Antibody Fv design against a DUF2283 domain-containing protein

The binder covered a largely acidic stretch of strands and adjoining loops on a DUF2283 domain-containing protein from Chamaesiphon polymorphus. All structures and binding outcomes here were computed by a predictive model, not measured.

Target sequence: MKVIYDPDKDILQITFVDTTVEETTQIAPGLVVDYDVDGHTIGLEITKASTKVDNPYAMCYVVGKANFDKPRPNEKN

Starting Fv: VH: QVQLQQSGAELVRPGTSVKVSCKASGYTFTDRVTEWIKQRPGQGLEWIGVINPRNGDANYNEKFRVKATLTADKSSSTAYMQLSSLTSDDSAVYFCARGGYKYWGQGTLVTVSA VL: DIVMTQAAPSVPVTPGESVSISCRSSKSYVYSSGSYYLFWFLQRPGQSPQVLIYRASNRRSGVPDRFSGSGSGTAFTLRISRVEAEDVGVYYCMQLDEDTDTFGSGTRLEIK

The two are predicted to dock like this:
Amino acid sequence: MKVIYDPDKDILQITFVDTTVEETTQIAPGLVVDYDVDGHTIGLEITKASTKVDNPYAMCYVVGKANFDKPRPNEKN
Amino acid sequence: QVQLQQSGAELVRPGTSVKVSCKASGYTFTDRVTEWIKQRPGQGLEWIGVINPRNGDANYNEKFRVKATLTADKSSSTAYMQLSSLTSDDSAVYFCARGGYKYWGQGTLVTVSA
Amino acid sequence: DIVMTQAAPSVPVTPGESVSISCRSSKSYVYSSGSYYLFWFLQRPGQSPQVLIYRASNRRSGVPDRFSGSGSGTAFTLRISRVEAEDVGVYYCMQLDEDTDTFGSGTRLEIK
């Protein structure tokens, strides 16, 4: 899985699977989904990402059961 | 096999309302948005709006915000477009399409005649 | 509000030759690195439109490679090489933004 934030365009792009895009559709304002030939979701794109996520310069990735009682990091890297 | 089957042609009077249906099959209706498009005779395509059948949210072309109302019925896998206060300018073919535009309905002719 | 302009309402072509159809948007959209949410459609007489190209240059499965999309910023082109009789119809561009899908006015391809 590949996550790219482009700060010049303010776009957060997430690629789940690196395969050929068959369809692209906007399912909500600023939320675009890419599908393969079989209709599986293979990626998504969030436009104007800084208005939609707390901090697009950082992410928290947890494997297993997450505990969200703790404050998330709020930093640029 | 993905299919969008639209309701039949409508002949209606000015000032009334009409409701066009678009029945989806061959995919999970709530997983994809449904687009609506207008085409007057001999003219181009005009986007009306889009409905997300999972939550019922719709977004409209400003030109159609008062004219059109988009709804969806999850249980019948059917999207609907209602046109209100009909005038001759509303006489057109109306298409539904699945988001991404890979699949289109056959079109529904609406004729507004005195 | 986006305006999509197809300056040529009609383009005549001799079968076997190549043609280019132009589309200009009033506003530049770039959604991912190098991607534009620009579509090309063909509507044959009496039929529903069909998508040929999405994301400016990606061909839909089953579309012949003689169709190609290009362009960036506000200017986009659909090129059809070795035009065949089945290519007759009206070609529309369309740009997706957060609020609207906006179609161009259409360009009719005619065999002369």

Residues were numbered sequentially along each chain, not by an antibody scheme. Binder residues are marked heavy-chain or light-chain. At the start, the heavy chain met target Glu22, Glu23, Thr25, Ile27 and Tyr35, while the light chain reached from target Val21 to Lys52. Each round modified the incumbent, the best design so far, and was compared with it.

Round 1 made heavy-chain Arg32Tyr and light-chain Glu98Asn, and predicted affinity fell sharply. Heavy-chain Arg32, in CDR-H1, had formed a salt bridge with target Glu23, and light-chain Glu98, in CDR-L3, another with target Lys52. Both replacements were neutral, and the binder could no longer be placed reliably. Either loss might have been responsible.

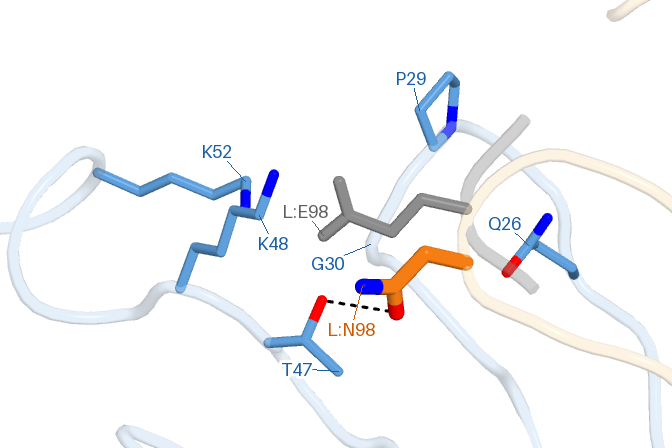
Light-chain Glu98Asn, old side chain gray and new orange, with target residues including Thr47, Lys48 and Lys52 in blue. Throughout, dashed lines are the polar contacts of just the one model drawn; a bond that most other predictions lack is treated as absent in the text.

In round 2, heavy-chain Asp31Ser and light-chain Val30Glu lowered predicted affinity. Heavy-chain position 31 only grazed target Tyr35 before and after. The new CDR-L1 glutamate formed a salt bridge with target Lys9, where valine had lacked a steady partner. These contacts did not explain the decline.

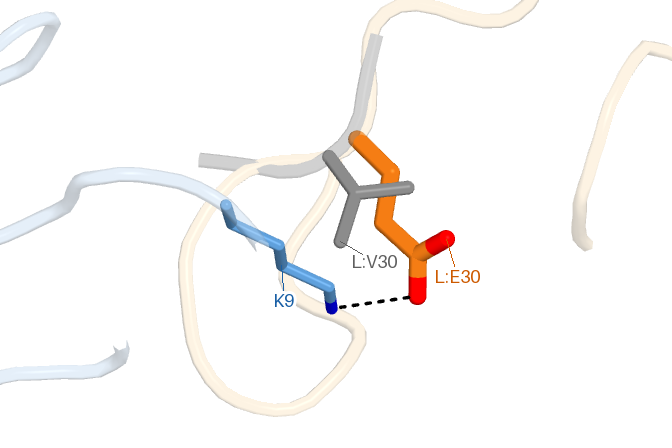
Light-chain Val30Glu with target Lys9.

Round 3 paired heavy-chain Asn52His with light-chain Tyr37Phe, and predicted affinity fell. The CDR-H2 histidine gained a hydrogen bond to the target Ile27 backbone. The CDR-L1 phenylalanine still lay against target Val32 but lost contact with Thr24 and, lacking a hydroxyl, the hydrogen bond to Glu45. Those losses may have outweighed the gain.

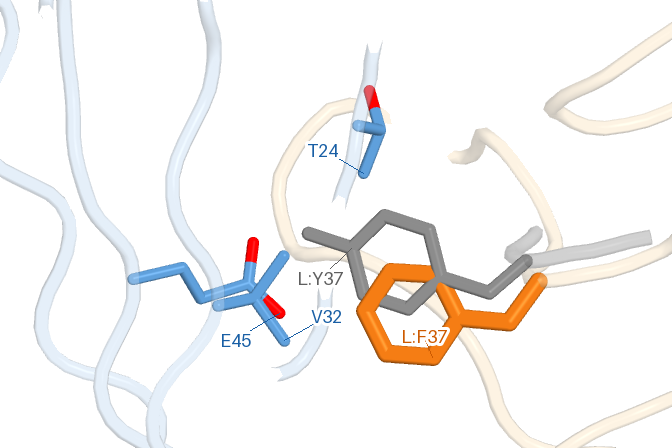
Light-chain Tyr37Phe with target Thr24, Val32 and Glu45.

With heavy-chain Arg32His and light-chain Ser32Val in round 4, predicted affinity dropped steeply. No dependable binding arrangement emerged. The serine had only brushed target Lys9, so suspicion fell on the histidine, which is shorter than arginine, mostly uncharged and less suited to target Glu23.

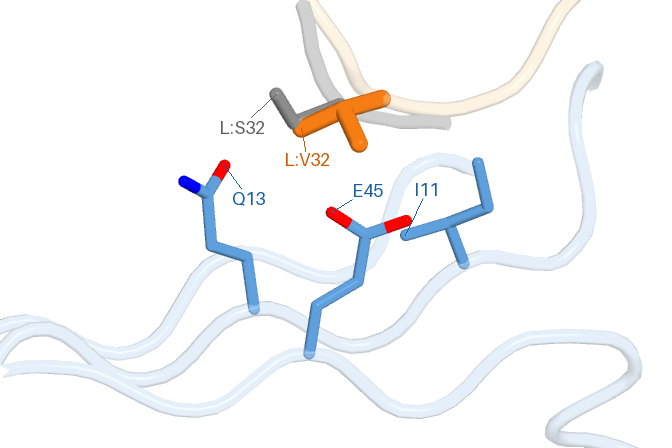
Light-chain Ser32Val with target Ile11, Gln13 and Glu45.

Round 5 combined heavy-chain Arg32His/Gly100Thr, with a large fall in predicted affinity. The complex was again too uncertain to interpret. Besides removing the arginine, the pair put a branched side chain where a CDR-H3 glycine had hydrogen-bonded through its backbone to target Thr25, possibly crowding that approach.

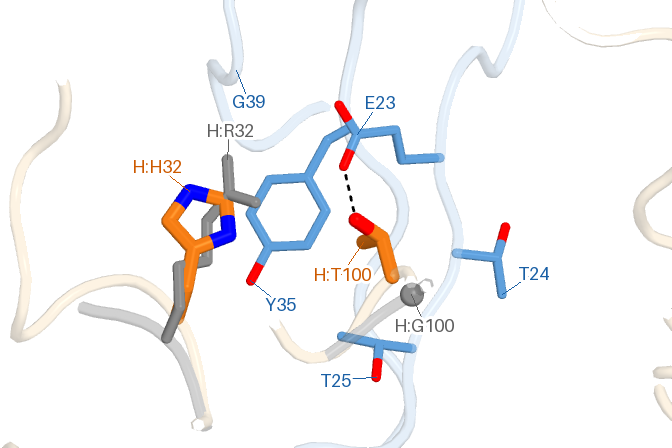
Heavy-chain Arg32His/Gly100Thr with target Glu23, Thr25 and Tyr35.

Heavy-chain Val33Pro/Lys102Val, in round 6, raised predicted affinity and became the incumbent. The proline kept valine's contact with target Ile27, added Thr25 and may have stiffened CDR-H1. Heavy-chain Val102 still rested on target Glu23 but gave up lysine's salt bridge to Glu22, which light-chain Arg60 now engaged instead. Neither change could be credited alone.

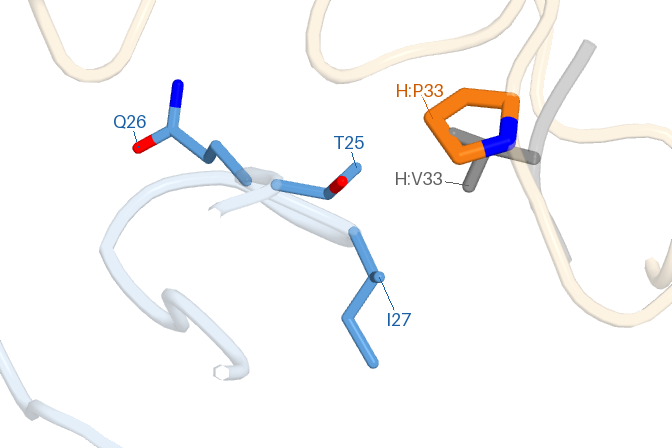
Heavy-chain Val33Pro with target Thr25, Gln26 and Ile27.

Round 7 introduced light-chain Val30Glu/Thr100Gly; predicted affinity rose, and both were kept. The glutamate only skimmed target Asp8 and Lys9, and light-chain position 100 had no steady contact before or after. However, light-chain Glu98 and Asp99 gained salt bridges to target Lys48, perhaps because glycine let CDR-L3 settle differently. Val30Glu had also been part of round 2, so its own contribution remained unclear.

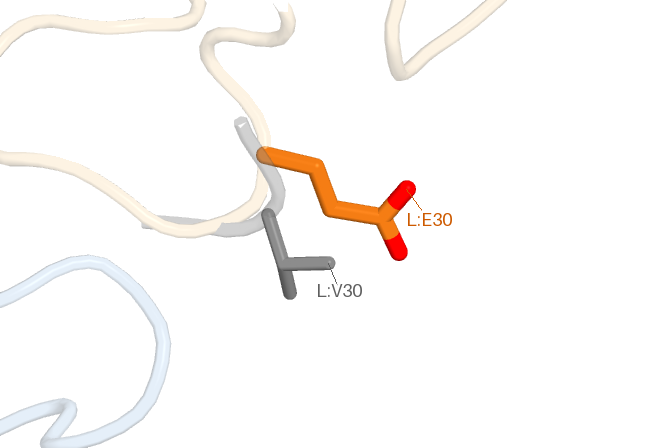
Light-chain Val30Glu, with the old binder laid onto the new pose and no target residue near enough to draw.

In round 8, heavy-chain Gly99Asn and light-chain Arg60Lys sent predicted affinity far down. Asparagine made hydrogen bonds to target Thr25 and the Gln26 backbone, but heavy-chain Pro33 lost Thr25 and light-chain Asp99 lost Lys48. The CDR-L2 lysine preserved arginine's salt bridge to target Glu22 without its packing or backbone hydrogen bond. The new bonds may have come at the cost of the surrounding fit.

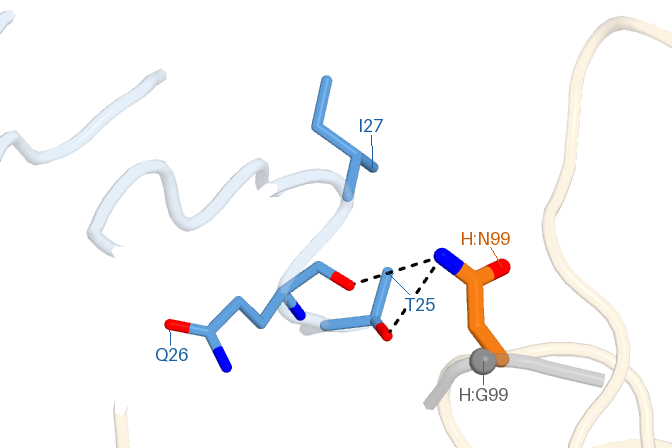
Heavy-chain Gly99Asn with target Thr25, Gln26 and Ile27.

Round 9 tested light-chain Arg60Glu alone, and predicted affinity fell. The arginine's salt bridge, hydrogen bond and packing with target Glu22 gave way to two negative charges close together, making lost attraction and added repulsion the likely causes.

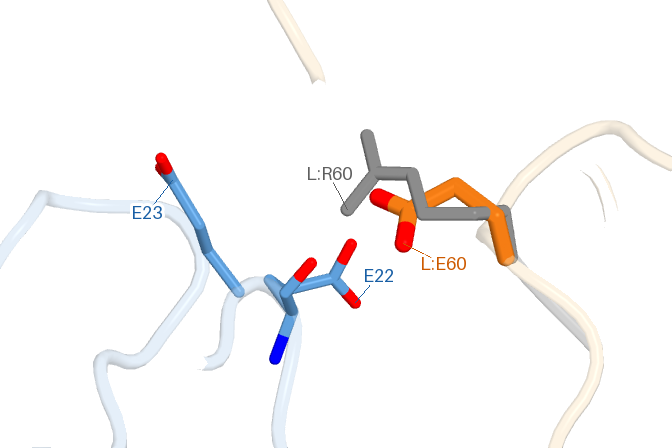
Light-chain Arg60Glu with target Glu22 and Glu23.

Light-chain Phe39Trp, in round 10, left predicted affinity about level, and the incumbent stayed. The larger CDR-L1 ring pressed against target Thr24, which phenylalanine had scarcely reached. Meanwhile light-chain Ser33 lost target Thr47, and light-chain Tyr36 lost Lys9 and Ile11, so the gains and losses seemed to cancel.

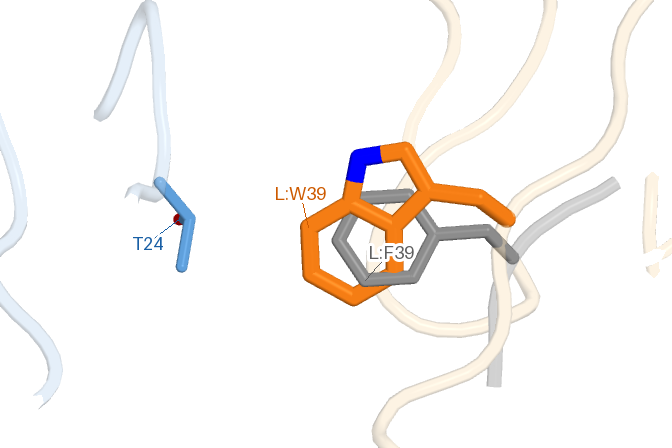
Light-chain Phe39Trp with target Thr24.

Round 11 brought light-chain Gly34Tyr/Glu98Thr and a fall in predicted affinity. The tyrosine hardly reached target Gln13. Threonine retained the hydrogen bond to target Thr47 but lost glutamate's salt bridges to Lys48 and Lys52 and its packing at Pro29 and Gly30. A short, neutral residue seemed a poor match for this basic patch, although CDR-L1 also lost contacts.

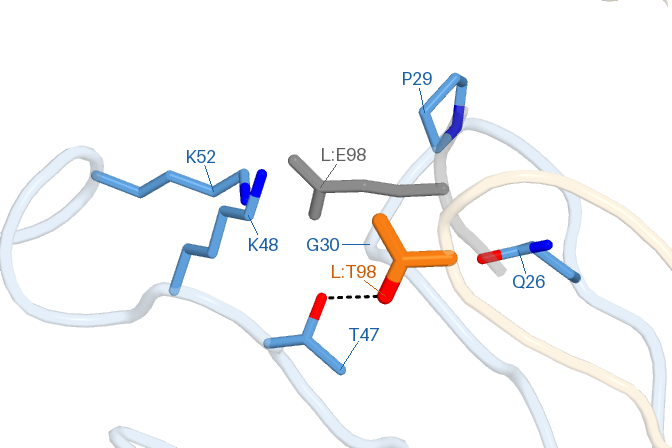
Light-chain Glu98Thr with target Pro29, Thr47, Lys48 and Lys52.

For heavy-chain Arg32Val with light-chain Arg60Tyr, in round 12, predicted affinity fell a long way. Valine abandoned target Glu23 and Tyr35 and only grazed Thr25. Tyrosine lay against target Glu22 without a salt bridge or hydrogen bond. Removing both positive charges from beside these glutamates probably accounted for much of the loss.

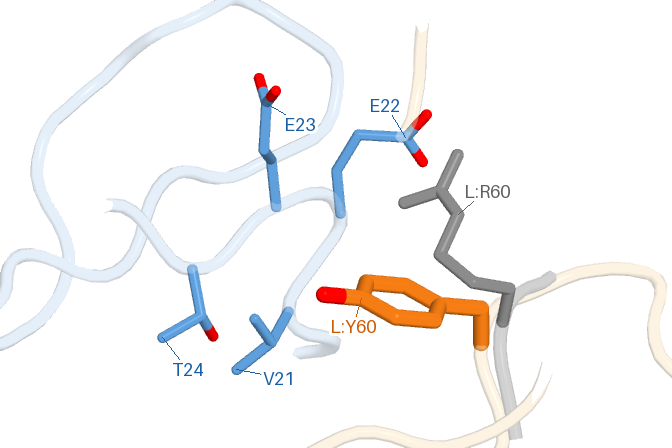
Light-chain Arg60Tyr with target Val21, Glu22, Glu23 and Thr24.

Round 13 made light-chain Tyr54Ile, which raised predicted affinity and was carried forward. This framework tyrosine had contacted target Val21 and hydrogen-bonded to its backbone. Isoleucine gave up that bond but packed along Val21, Glu22 and Glu23, while light-chain Tyr37 and Arg55 gained contact with target Thr24. The smaller side chain may have let the strand sit closer.

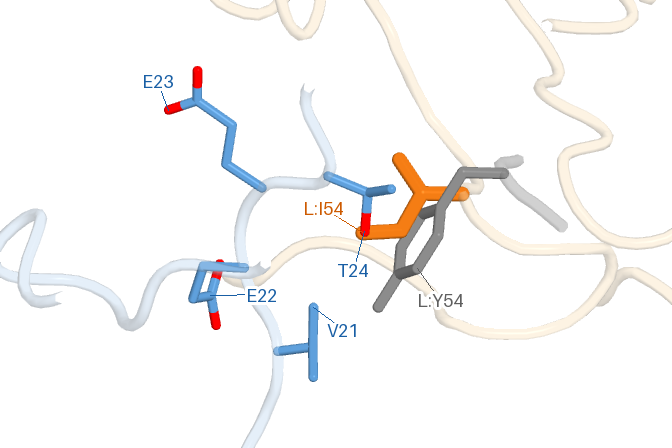
Light-chain Tyr54Ile with target Val21, Glu22, Glu23 and Thr24.

After heavy-chain Pro33Ile and light-chain Asp97Ser in round 14, predicted affinity was lower. Isoleucine still contacted target Thr25 and Ile27, and serine kept the backbone hydrogen bond to Gln26, so the direct contacts offered no explanation. Farther away, light-chain Arg55 lost target Thr24 and its salt bridge to Glu45, though light-chain Glu30 gained one to Lys9. The binder may have shifted.

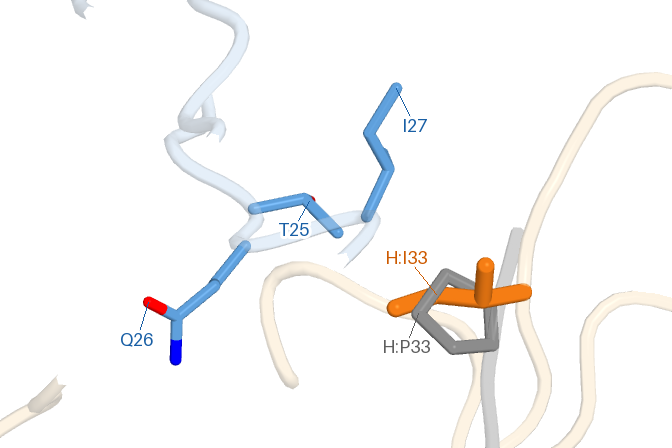
Heavy-chain Pro33Ile with target Thr25, Gln26 and Ile27.

Round 15 made light-chain Tyr31Ile, and predicted affinity rose, giving a new incumbent. The CDR-L1 tyrosine had leaned on target Lys9 and Lys48, whereas isoleucine packed against Glu45. Light-chain Glu30 gained packing on target Lys9, while light-chain Tyr37 and Arg55 lost some elsewhere. The compact side chain possibly fitted the loop better, but the contacts did not settle why.

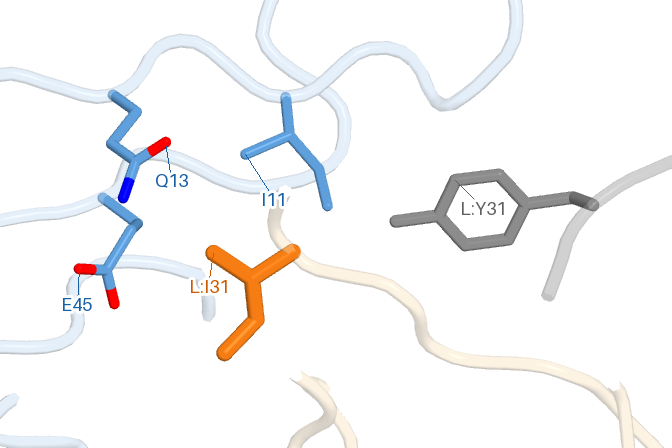
Light-chain Tyr31Ile, with the old binder laid onto the new pose, beside target Ile11, Gln13 and Glu45.

The best design overall came from round 15 and carried heavy-chain Val33Pro/Lys102Val and light-chain Val30Glu/Tyr31Ile/Tyr54Ile/Thr100Gly. Its predicted affinity was far above that of the start, and its interface was modelled with confidence.

Final Fv: VH: QVQLQQSGAELVRPGTSVKVSCKASGYTFTDRPTEWIKQRPGQGLEWIGVINPRNGDANYNEKFRVKATLTADKSSSTAYMQLSSLTSDDSAVYFCARGGYVYWGQGTLVTVSA VL: DIVMTQAAPSVPVTPGESVSISCRSSKSYEISSGSYYLFWFLQRPGQSPQVLIIRASNRRSGVPDRFSGSGSGTAFTLRISRVEAEDVGVYYCMQLDEDGDTFGSGTRLEIK

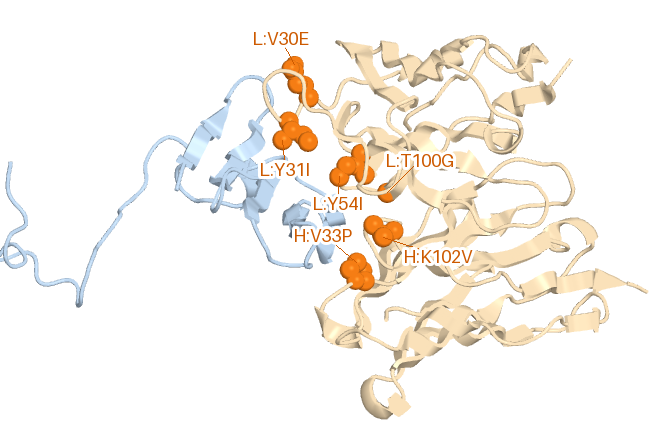
The final complex, target pale blue and binder pale orange, with side chains differing from the start as orange spheres.

The predictions favored matching the target's charges. On the acidic side, heavy-chain Arg32 and Arg98 faced target Glu23, light-chain Arg60 met Glu22, and light-chain Arg55 paired with Asp34 and Glu45. On the basic side, light-chain Glu98, Asp99 and Glu30 met target Lys52, Lys48 and Lys9, respectively.

Between these charges, the predictions favored a close fit. Isoleucine suited light-chain positions 31 and 54, each tested alone. The best design also had heavy-chain Pro33 against target Thr25 and Ile27, heavy-chain Gly99 and Gly100 bonding through their backbones to Thr25, and light-chain Tyr37 hydrogen-bonding to Glu45.

The predictions argued against an acid at light-chain position 60. They also disfavored replacing heavy-chain Arg32, either of those CDR-H3 glycines, or light-chain Tyr37 or Glu98, although these were only ever altered alongside another change. Adding a hydrogen bond or salt bridge did not by itself ensure higher predicted affinity.